Side-chain replacements in a minibinder against a Teredinibacter turnerae lipoprotein

An arginine stands out at the binding site of this putative lipoprotein from Teredinibacter turnerae, meeting the starting binder with both its hydrocarbon stem and its charged tip. The surrounding surface is mostly helical, with methionines and phenylalanines bordered by polar residues. All structures here are computed, and every statement about binding comes from a prediction of the interface, not from a measurement.

The target sequence is MHKRTLLVIALVFTVITGCSRHSELHEAMETMGDSFKAMRNETDKAKLQEELAAFKGALDIAIQQKIMPEDQSVFDEGMKKTQEALAQLEAAVASGNDAAIAEALKKVGGFRKEFHEKLGVK

The 94-residue starting binder is DRERELIELVRRLAADPGGPATLRQSGPDRLVLERGSGERLSFEFTLEELRRAKDSMSPEDRARLEFYAAMALFMNADDDELFERANEVDEILQ

In silico complex, binder last:
């Protein structure tokens, strides 16, 4: 096989993305990280809603990604739990309750640590 | 040979079911790829070592490391330096 065939295969593995530098998974994770950090530091409810929408959009892309078969189940579980935490955050933001918003953000953050610890243990 | 050690670690991670490996920063351009908080599988490398190793990596080896780097972006969003390093790993592997 030619070197260009390998490049095409790599692009096919990212199947949905047209990006020359980053996979669609990479961009989704970057956006989720940026928007999560922004939400934790945001006091303006309108801007909070904008960052929430960005996070949700990126998560919708992430849950569709096909990765290496041996990691797919753990990845899917992690994305589903993040989606559940996001639903609680959406409700909290809609309510305008600052305490509920802070609690929901903690759940999203807590899932990150739990994902590393629980799902990586043999 | 550090390049081969990195490639071998990526392959060992692929063979060891247990979830995604994590990326951690141990210095300005020094990273640790690990599983089980370093107790089972851990390898420290520099970005320069990765640059030298990338051309010897199979498509599967690259895809796996790209996945770990991508996950690190969300998992470590509150660590600005690691966030930037994870982006650099992906850029090197592109």
């Amino acid at each position: 096989m030619h070197k260009r065939t390998l490049l095409v295969i790599a692009l096919v593995f990212t199947v949905i993305t047209g990006c020359s530098r980053h996979s669609e998974l990479h961009e989704a994770m970057e956006t989720m990280g940026d928007s999560f950090k922004a939400m934790r530091n945001e006091t303006d409810k309108a801007k909070l809603q904008e960052e929430l929408a960005a996070f949700k959009g990126a998560l919708d892309i992430a849950i569709q990604q096909k990765i290496m078969p041996e990691d797919q189940s753990v990845f899917d579980e992690g994305m589903k739990k993040t989606q559940e935490a996001l639903a609680q955050l959406e409700a909290a933001v809609a309510s305008g309750n600052d305490a509920a918003i802070a609690e929901a953000l903690k759940k999203v953050g807590g899932f990150r640590k739990e994902f590393h610890e629980k799902l990586g243990v043999k | 040979d550090r390049e081969r050690e990195l490639i071998e670690l990526v392959r060992r991670l692929a063979a060891d079911p247990g979830g995604p490996a994590t990326l951690r920063q141990s210095g300005p351009d020094r990273l640790v790829l690990e599983r089980g908080s370093g107790e089972r599988l851990s390898f420290e490398f520099t970005l320069e070592e990765l640059r030298r190793a990338k051309d010897s990596m199979s498509p599967e080896d690259r895809a796996r490391l790209e996945f770990y780097a991508a996950m690190a972006l969300f998992m470590n969003a509150d660590d600005d330096e690691l966030f930037e390093r994870a982006n650099e790993v992906d850029e090197i592997l592109q």

Replacements are always in the binder, and each variant is compared with the parent, the best design up to that point.

The first variant is G19->P, at a loop glycine that only grazes target D71, V74 and L119. Predicted affinity is essentially unchanged, and the parent stays. The proline rests on target L119, while binder F74 loses contact with target M29 and R112's hydrogen bond but picks up F111. These gains and losses may roughly cancel.

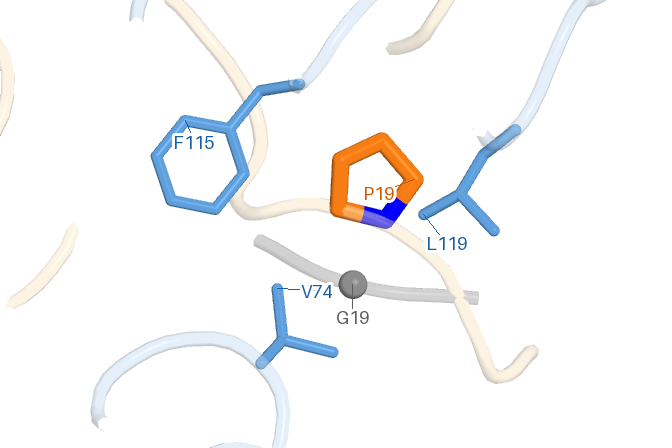
G19->P near target V74, F115 and L119, with the old side chain in gray, the new one in orange and target residues in blue. The close-ups each come from a single predicted structure, whose polar contacts are dashed; the description keeps to bonds found in a majority of the models.

F74->M/D78->G changes a phenylalanine in helix 3 and an aspartate in the following loop. F74 lies against target M29, M32, F55, T82 and R112, with a backbone hydrogen bond to R112, and D78 forms salt bridges with target R40 and R112. The modelled interface deteriorates sharply, and the pair is dropped. No reliable bound arrangement emerges. Losing the ring, the charge or both could be responsible.

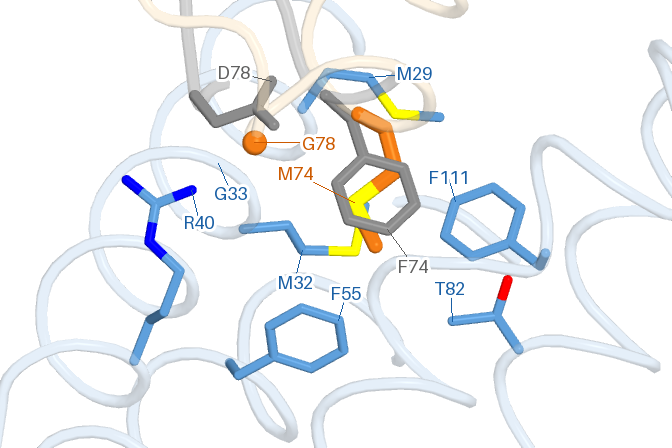
F74->M/D78->G with target M29, M32, R40 and F55.

A77->V alters a loop alanine that sits against target G33. This is predicted to weaken binding greatly, so alanine stays. The model cannot place the variant with confidence. Glycine has no side chain and lets a partner come very close to its helix, which probably leaves no room for a branched valine.

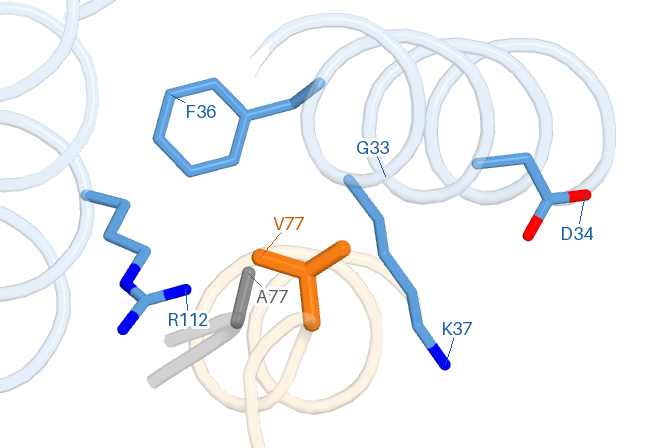
A77->V beside target G33, D34 and K37.

In R64->Q, the helix 3 arginine being replaced lies along target M68 and forms a salt bridge with target E70. Predicted affinity falls steeply, and the parent is kept. There is no dependable model of the complex, but glutamine is shorter and neutral, so a lost charge pair is a plausible cause.

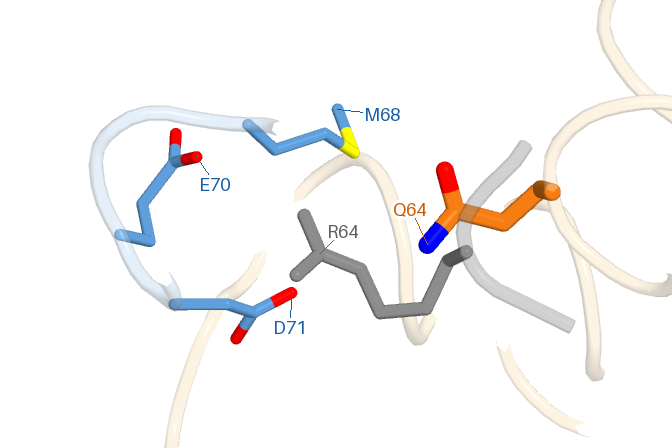
R64->Q with target M68, E70 and D71.

F74->V changes only the phenylalanine seated among target M29, M32, F55, T82 and R112. The replacement is predicted to destabilize the complex severely and is discarded. The binding geometry becomes uncertain. Valine is hydrophobic too, but it is probably too short to fill the pocket that the ring occupies.

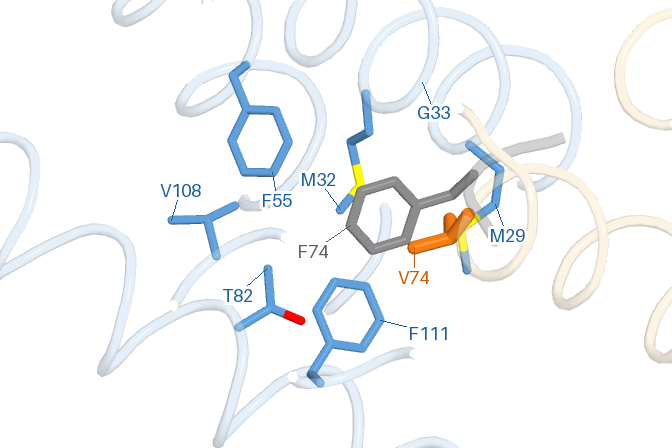
F74->V among target M29, M32, F55 and T82.

F74->W puts tryptophan in place of the same ring, between the target's methionines, F55 and R112. The modelled interface improves, and this variant becomes the parent. W74 keeps target M29, M32, F55 and R112 and adds G33, F36 and V108, although the T82 contact and the backbone hydrogen bond disappear. Taken with the valine result, this suggests a roomy pocket that rewards a broad, largely nonpolar ring.

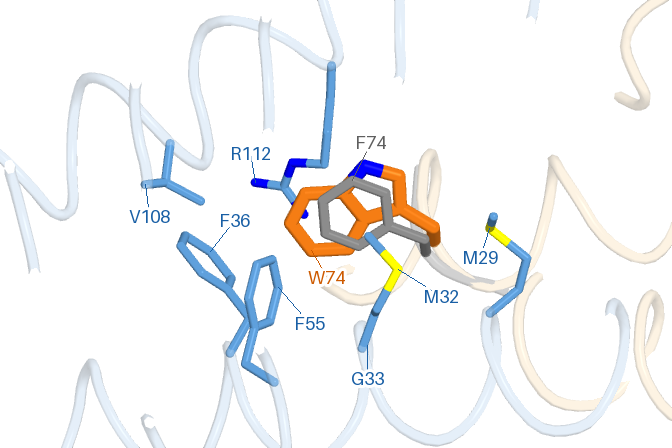
F74->W among target M29, M32, F36, F55, V108 and R112.

R35->H lies in strand 2, where the arginine just brushes target L119 and G120. The modelled interaction is about as strong as before, and the replacement is not carried forward. Histidine makes no consistent contact with the target, as fits a peripheral position that contributes little with either side chain.

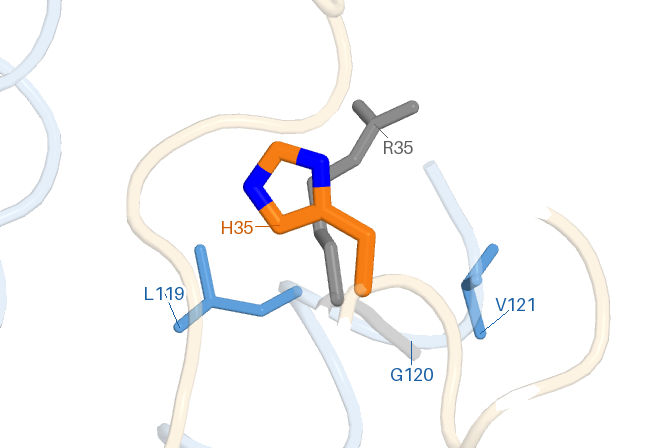
R35->H near target L119, G120 and V121.

M71->E replaces a helix 3 methionine that nestles against target M29, F75 and F115. The modelled interaction gets weaker, so methionine is retained. The glutamate hardly reaches target M29 and F75 and no longer touches F115, though binder P20 gains contact with target V74. A carboxylate is costly to strip of water, and these nonpolar neighbours likely offer nothing in return.

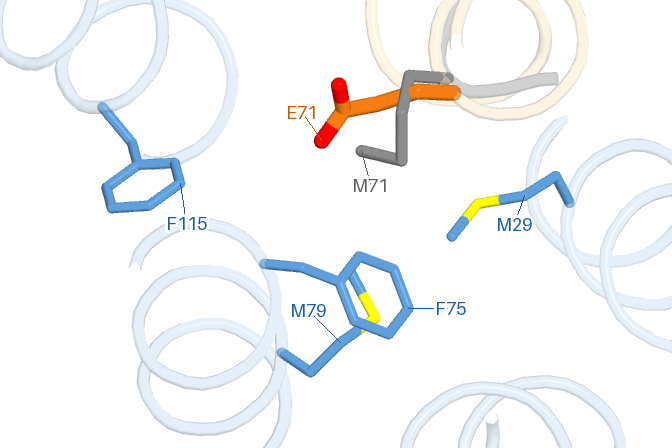
M71->E facing target M29, F75, M79 and F115.

D78->S acts on the loop aspartate paired with target R40 and R112. Predicted affinity drops a long way, and the parent stands. Serine keeps a hydrogen bond to R40, but the salt bridges are gone, and binder N87 loses its hydrogen bond to target E30. A neutral hydroxyl seems a poor substitute for a negative charge between arginines. This loss may also have contributed to the earlier result with G78.

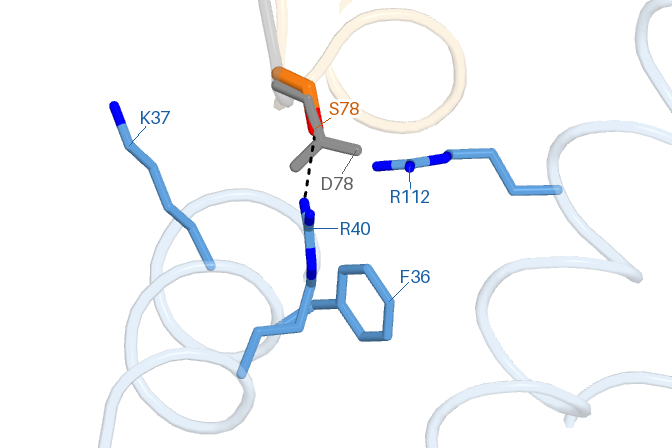
D78->S with target K37, R40 and R112.

L73->N/A77->V combines a change at the helix 3 leucine covering target H26, M29 and E30 with one at the alanine against target G33. The pair is predicted to weaken binding markedly and is set aside. No trustworthy complex is obtained. Since V77 alone has a similar effect on the earlier parent, little can be concluded about N73.

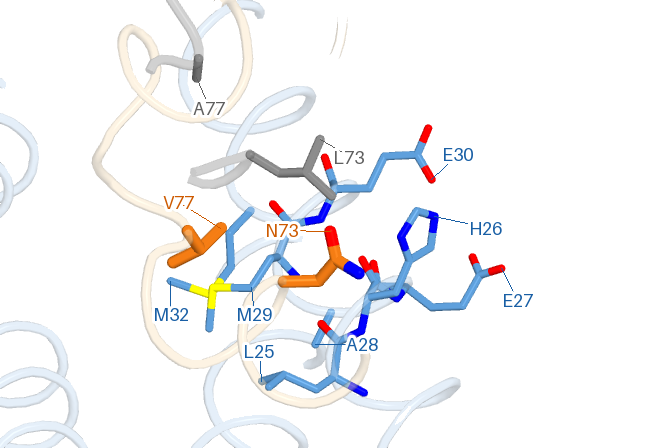
L73->N/A77->V, with the variant laid onto the earlier design's pose, near target H26, M29 and E30.

E66->P/N87->T involves a helix 3 glutamate in faint contact with target H22 and a helix 4 asparagine that hydrogen-bonds to target H26 and E30. A large destabilization of the complex is predicted, and neither replacement is kept. The binder has no well-defined placement. Proline may distort helix 3, and threonine may fall short of the asparagine's partners, but these effects cannot be separated.

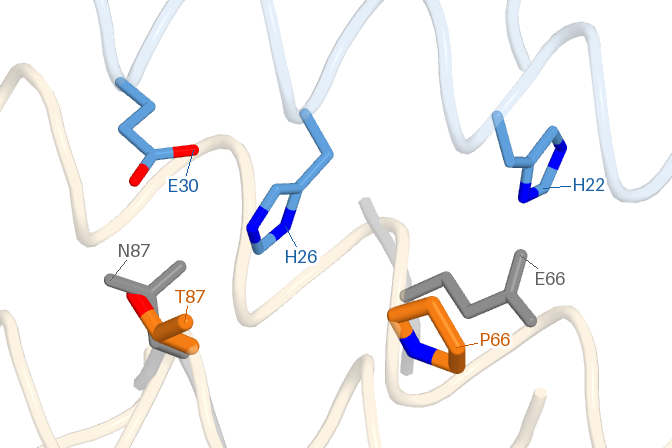
E66->P/N87->T near target H22, H26 and E30.

G19->P/G36->P replaces two loop glycines, the first skimming target D71 and L119 and the second target G120. Predicted affinity rises, and both prolines pass into the new parent. P36 rests on target H116, P19 lightly touches target H116, L119, G120 and V121, and binder P20 gains target V74. Prolines restrict backbone motion and may hold these loops in a suitable shape. P19 alone made little difference in the starting design, but P36 is not tested alone, so the gain belongs to the pair.

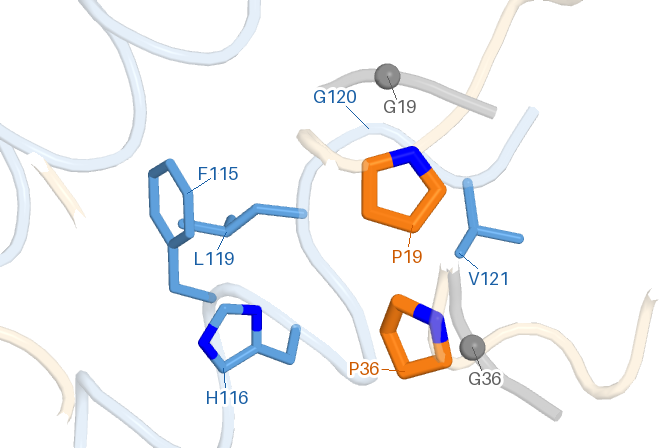
G19->P/G36->P, with the old binder laid onto the new pose, near target H116, L119, G120 and V121.

M75->P falls at the end of helix 3, where methionine lies across target R112, F115 and H116. The modelled interaction becomes much weaker, and the parent is unchanged. The prediction does not settle on a credible complex. Proline lacks both the reach of methionine and a backbone amide hydrogen, so it probably forfeits packing and disturbs the helix next to W74.

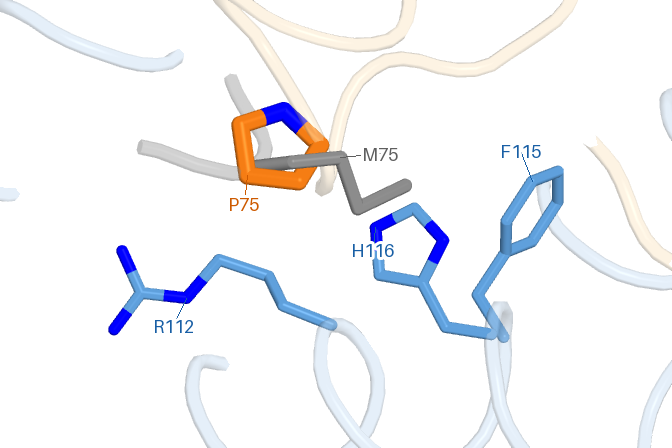
M75->P, with the variant laid onto the earlier design's pose, beside target R112, F115 and H116.

R64->H returns to the arginine that lies on target M68 and pairs with target E70. The replacement is predicted to weaken binding and is not adopted. Histidine touches M68 and E70 and hydrogen-bonds to target D71, but the salt bridge is lost, as is the contact of binder F67 with target L25. Histidine is mostly uncharged at neutral pH, so both it and glutamine point to a preference for a long, positive side chain here.

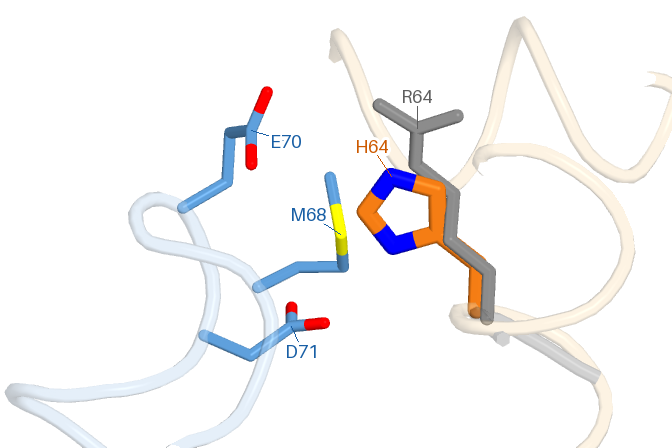
R64->H with target M68, E70 and D71.

D90->L changes a helix 4 aspartate that touches and hydrogen-bonds to target H22 and H26. It is predicted to stabilize the complex, and the variant takes over as parent. Leucine gives up the hydrogen bonds and leans on H26. Elsewhere, binder F83 gains target G33 and binder L73 leaves H26. Hydrogen bonds at an exposed edge compete with water, so covering the histidine ring with a nonpolar group may be worth more.

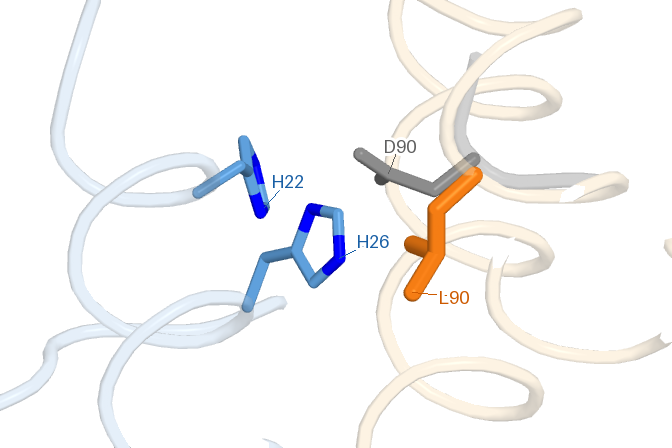
D90->L beside target H22 and H26.

P19->M replaces the loop proline, which in this parent sits against target G120. The modelled interface deteriorates substantially, so proline remains. Methionine contacts target L119 instead, while binder A63 loses target M68 and binder E66 gains a hydrogen bond to target H22. These distant changes hint at a shifted binder, but the contacts do not explain so large a loss, given that glycine and proline were interchangeable here in the starting design.

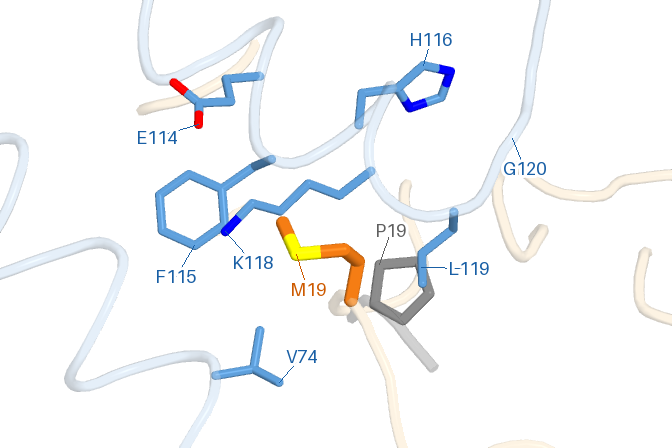
P19->M near target F115, H116, L119 and G120.

W74->Y/M75->W changes neighbours in helix 3: the tryptophan enclosed by target M29, M32, G33, F36, F55, V108 and R112, and the methionine on target R112, F115 and H116. Predicted affinity falls heavily, and both are rejected. Y74 hydrogen-bonds to the backbone of target V108 but loses packing with G33, V108 and R112. W75 keeps target R112 and F115 and trades H116 for F111. A less complete pocket fit, a buried hydroxyl or extra bulk at position 75 could each contribute.

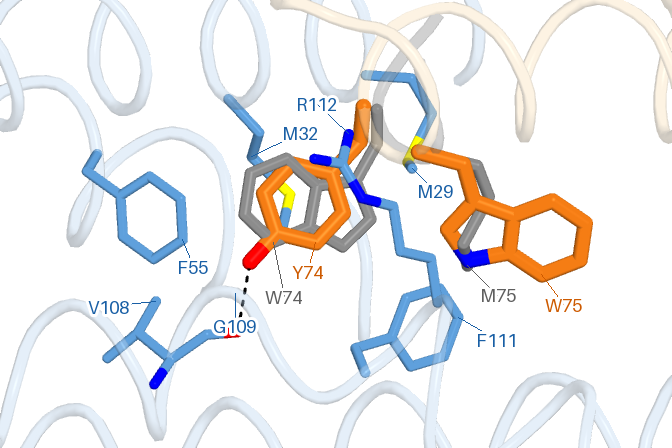
W74->Y/M75->W among target M29, M32, F55, V108, F111 and R112.

L73->F is made at the helix 3 leucine, which now touches target M29 and E30. The modelled interaction weakens drastically, and leucine is kept. No convincing bound structure is found. The position lies close against a target helix, where a rigid ring may be too large even though it preserves the nonpolar character.

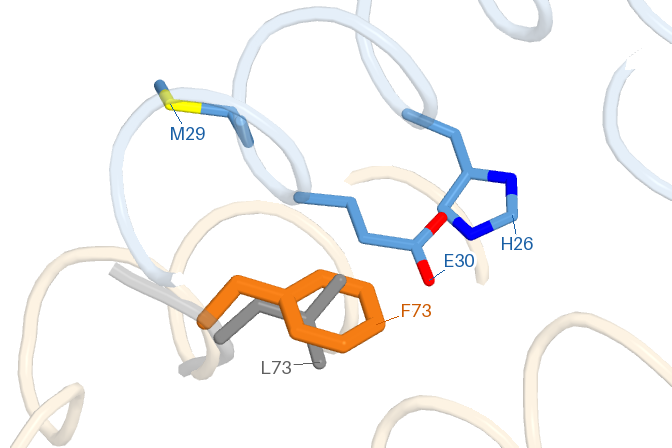
L73->F beside target H26, M29 and E30.

F67->W/Y68->I alters a helix 3 phenylalanine resting on target I67, D71 and F75, together with a tyrosine that makes only glancing contact with target D71. The pair is predicted to destabilize the complex and is not retained. W67 keeps the old partners, adds target F115 and hydrogen-bonds to D71, whereas I68 has no lasting target contact and binder A63 loses target M68. The added contacts evidently do not ensure a better fit, and neither replacement can be singled out as the cause.

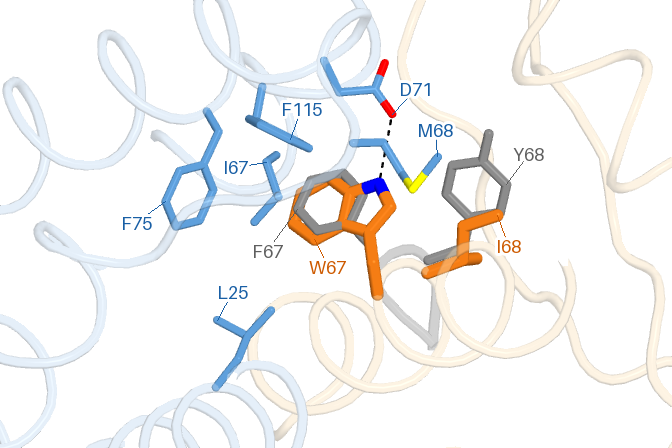
F67->W/Y68->I with target I67, M68, D71, F75 and F115.

The best design overall carries G19->P/G36->P/F74->W/D90->L. It is predicted to bind much more strongly than the starting design, and its interface is modelled with confidence.

Its sequence is DRERELIELVRRLAADPGPPATLRQSGPDRLVLERPSGERLSFEFTLEELRRAKDSMSPEDRARLEFYAAMALWMNADDDELFERANEVLEILQ

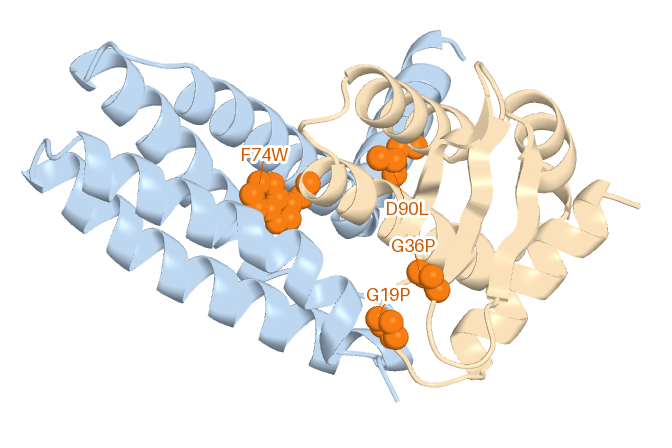
The final complex, with the target in pale blue, the binder in pale orange and side chains that differ from the start as orange spheres.

The predictions favor a binder whose helix 3 supplies a nonpolar core. Position 74 does best with tryptophan, in the pocket lined by target M29, M32, F36, F55, V108 and R112. Beside it, methionine at 71 suits target M29, F75 and F115, and methionine at 75 suits target R112, F115 and H116, with binder F67 extending the patch to target I67. Fit is tight along the target's M29 to G33 stretch, where leucine at 73 and alanine at 77 are preferred to the larger residues tried.

Around this core, the predictions favor complementary charges: aspartate at 78 for target R40 and R112, and arginine at 64 for target E70. Binder D80 and N87 add polar links to target K37, H26 and E30, though neither is tested alone. At the edges, the models prefer leucine at 90 against target H26 and prolines together at 19 and 36 near target H116 and G120. They disfavor a small side chain at 74, a negative charge at 71, neutral replacements at 64 or 78, added bulk at 73 or 77, methionine at 19 and proline at 75.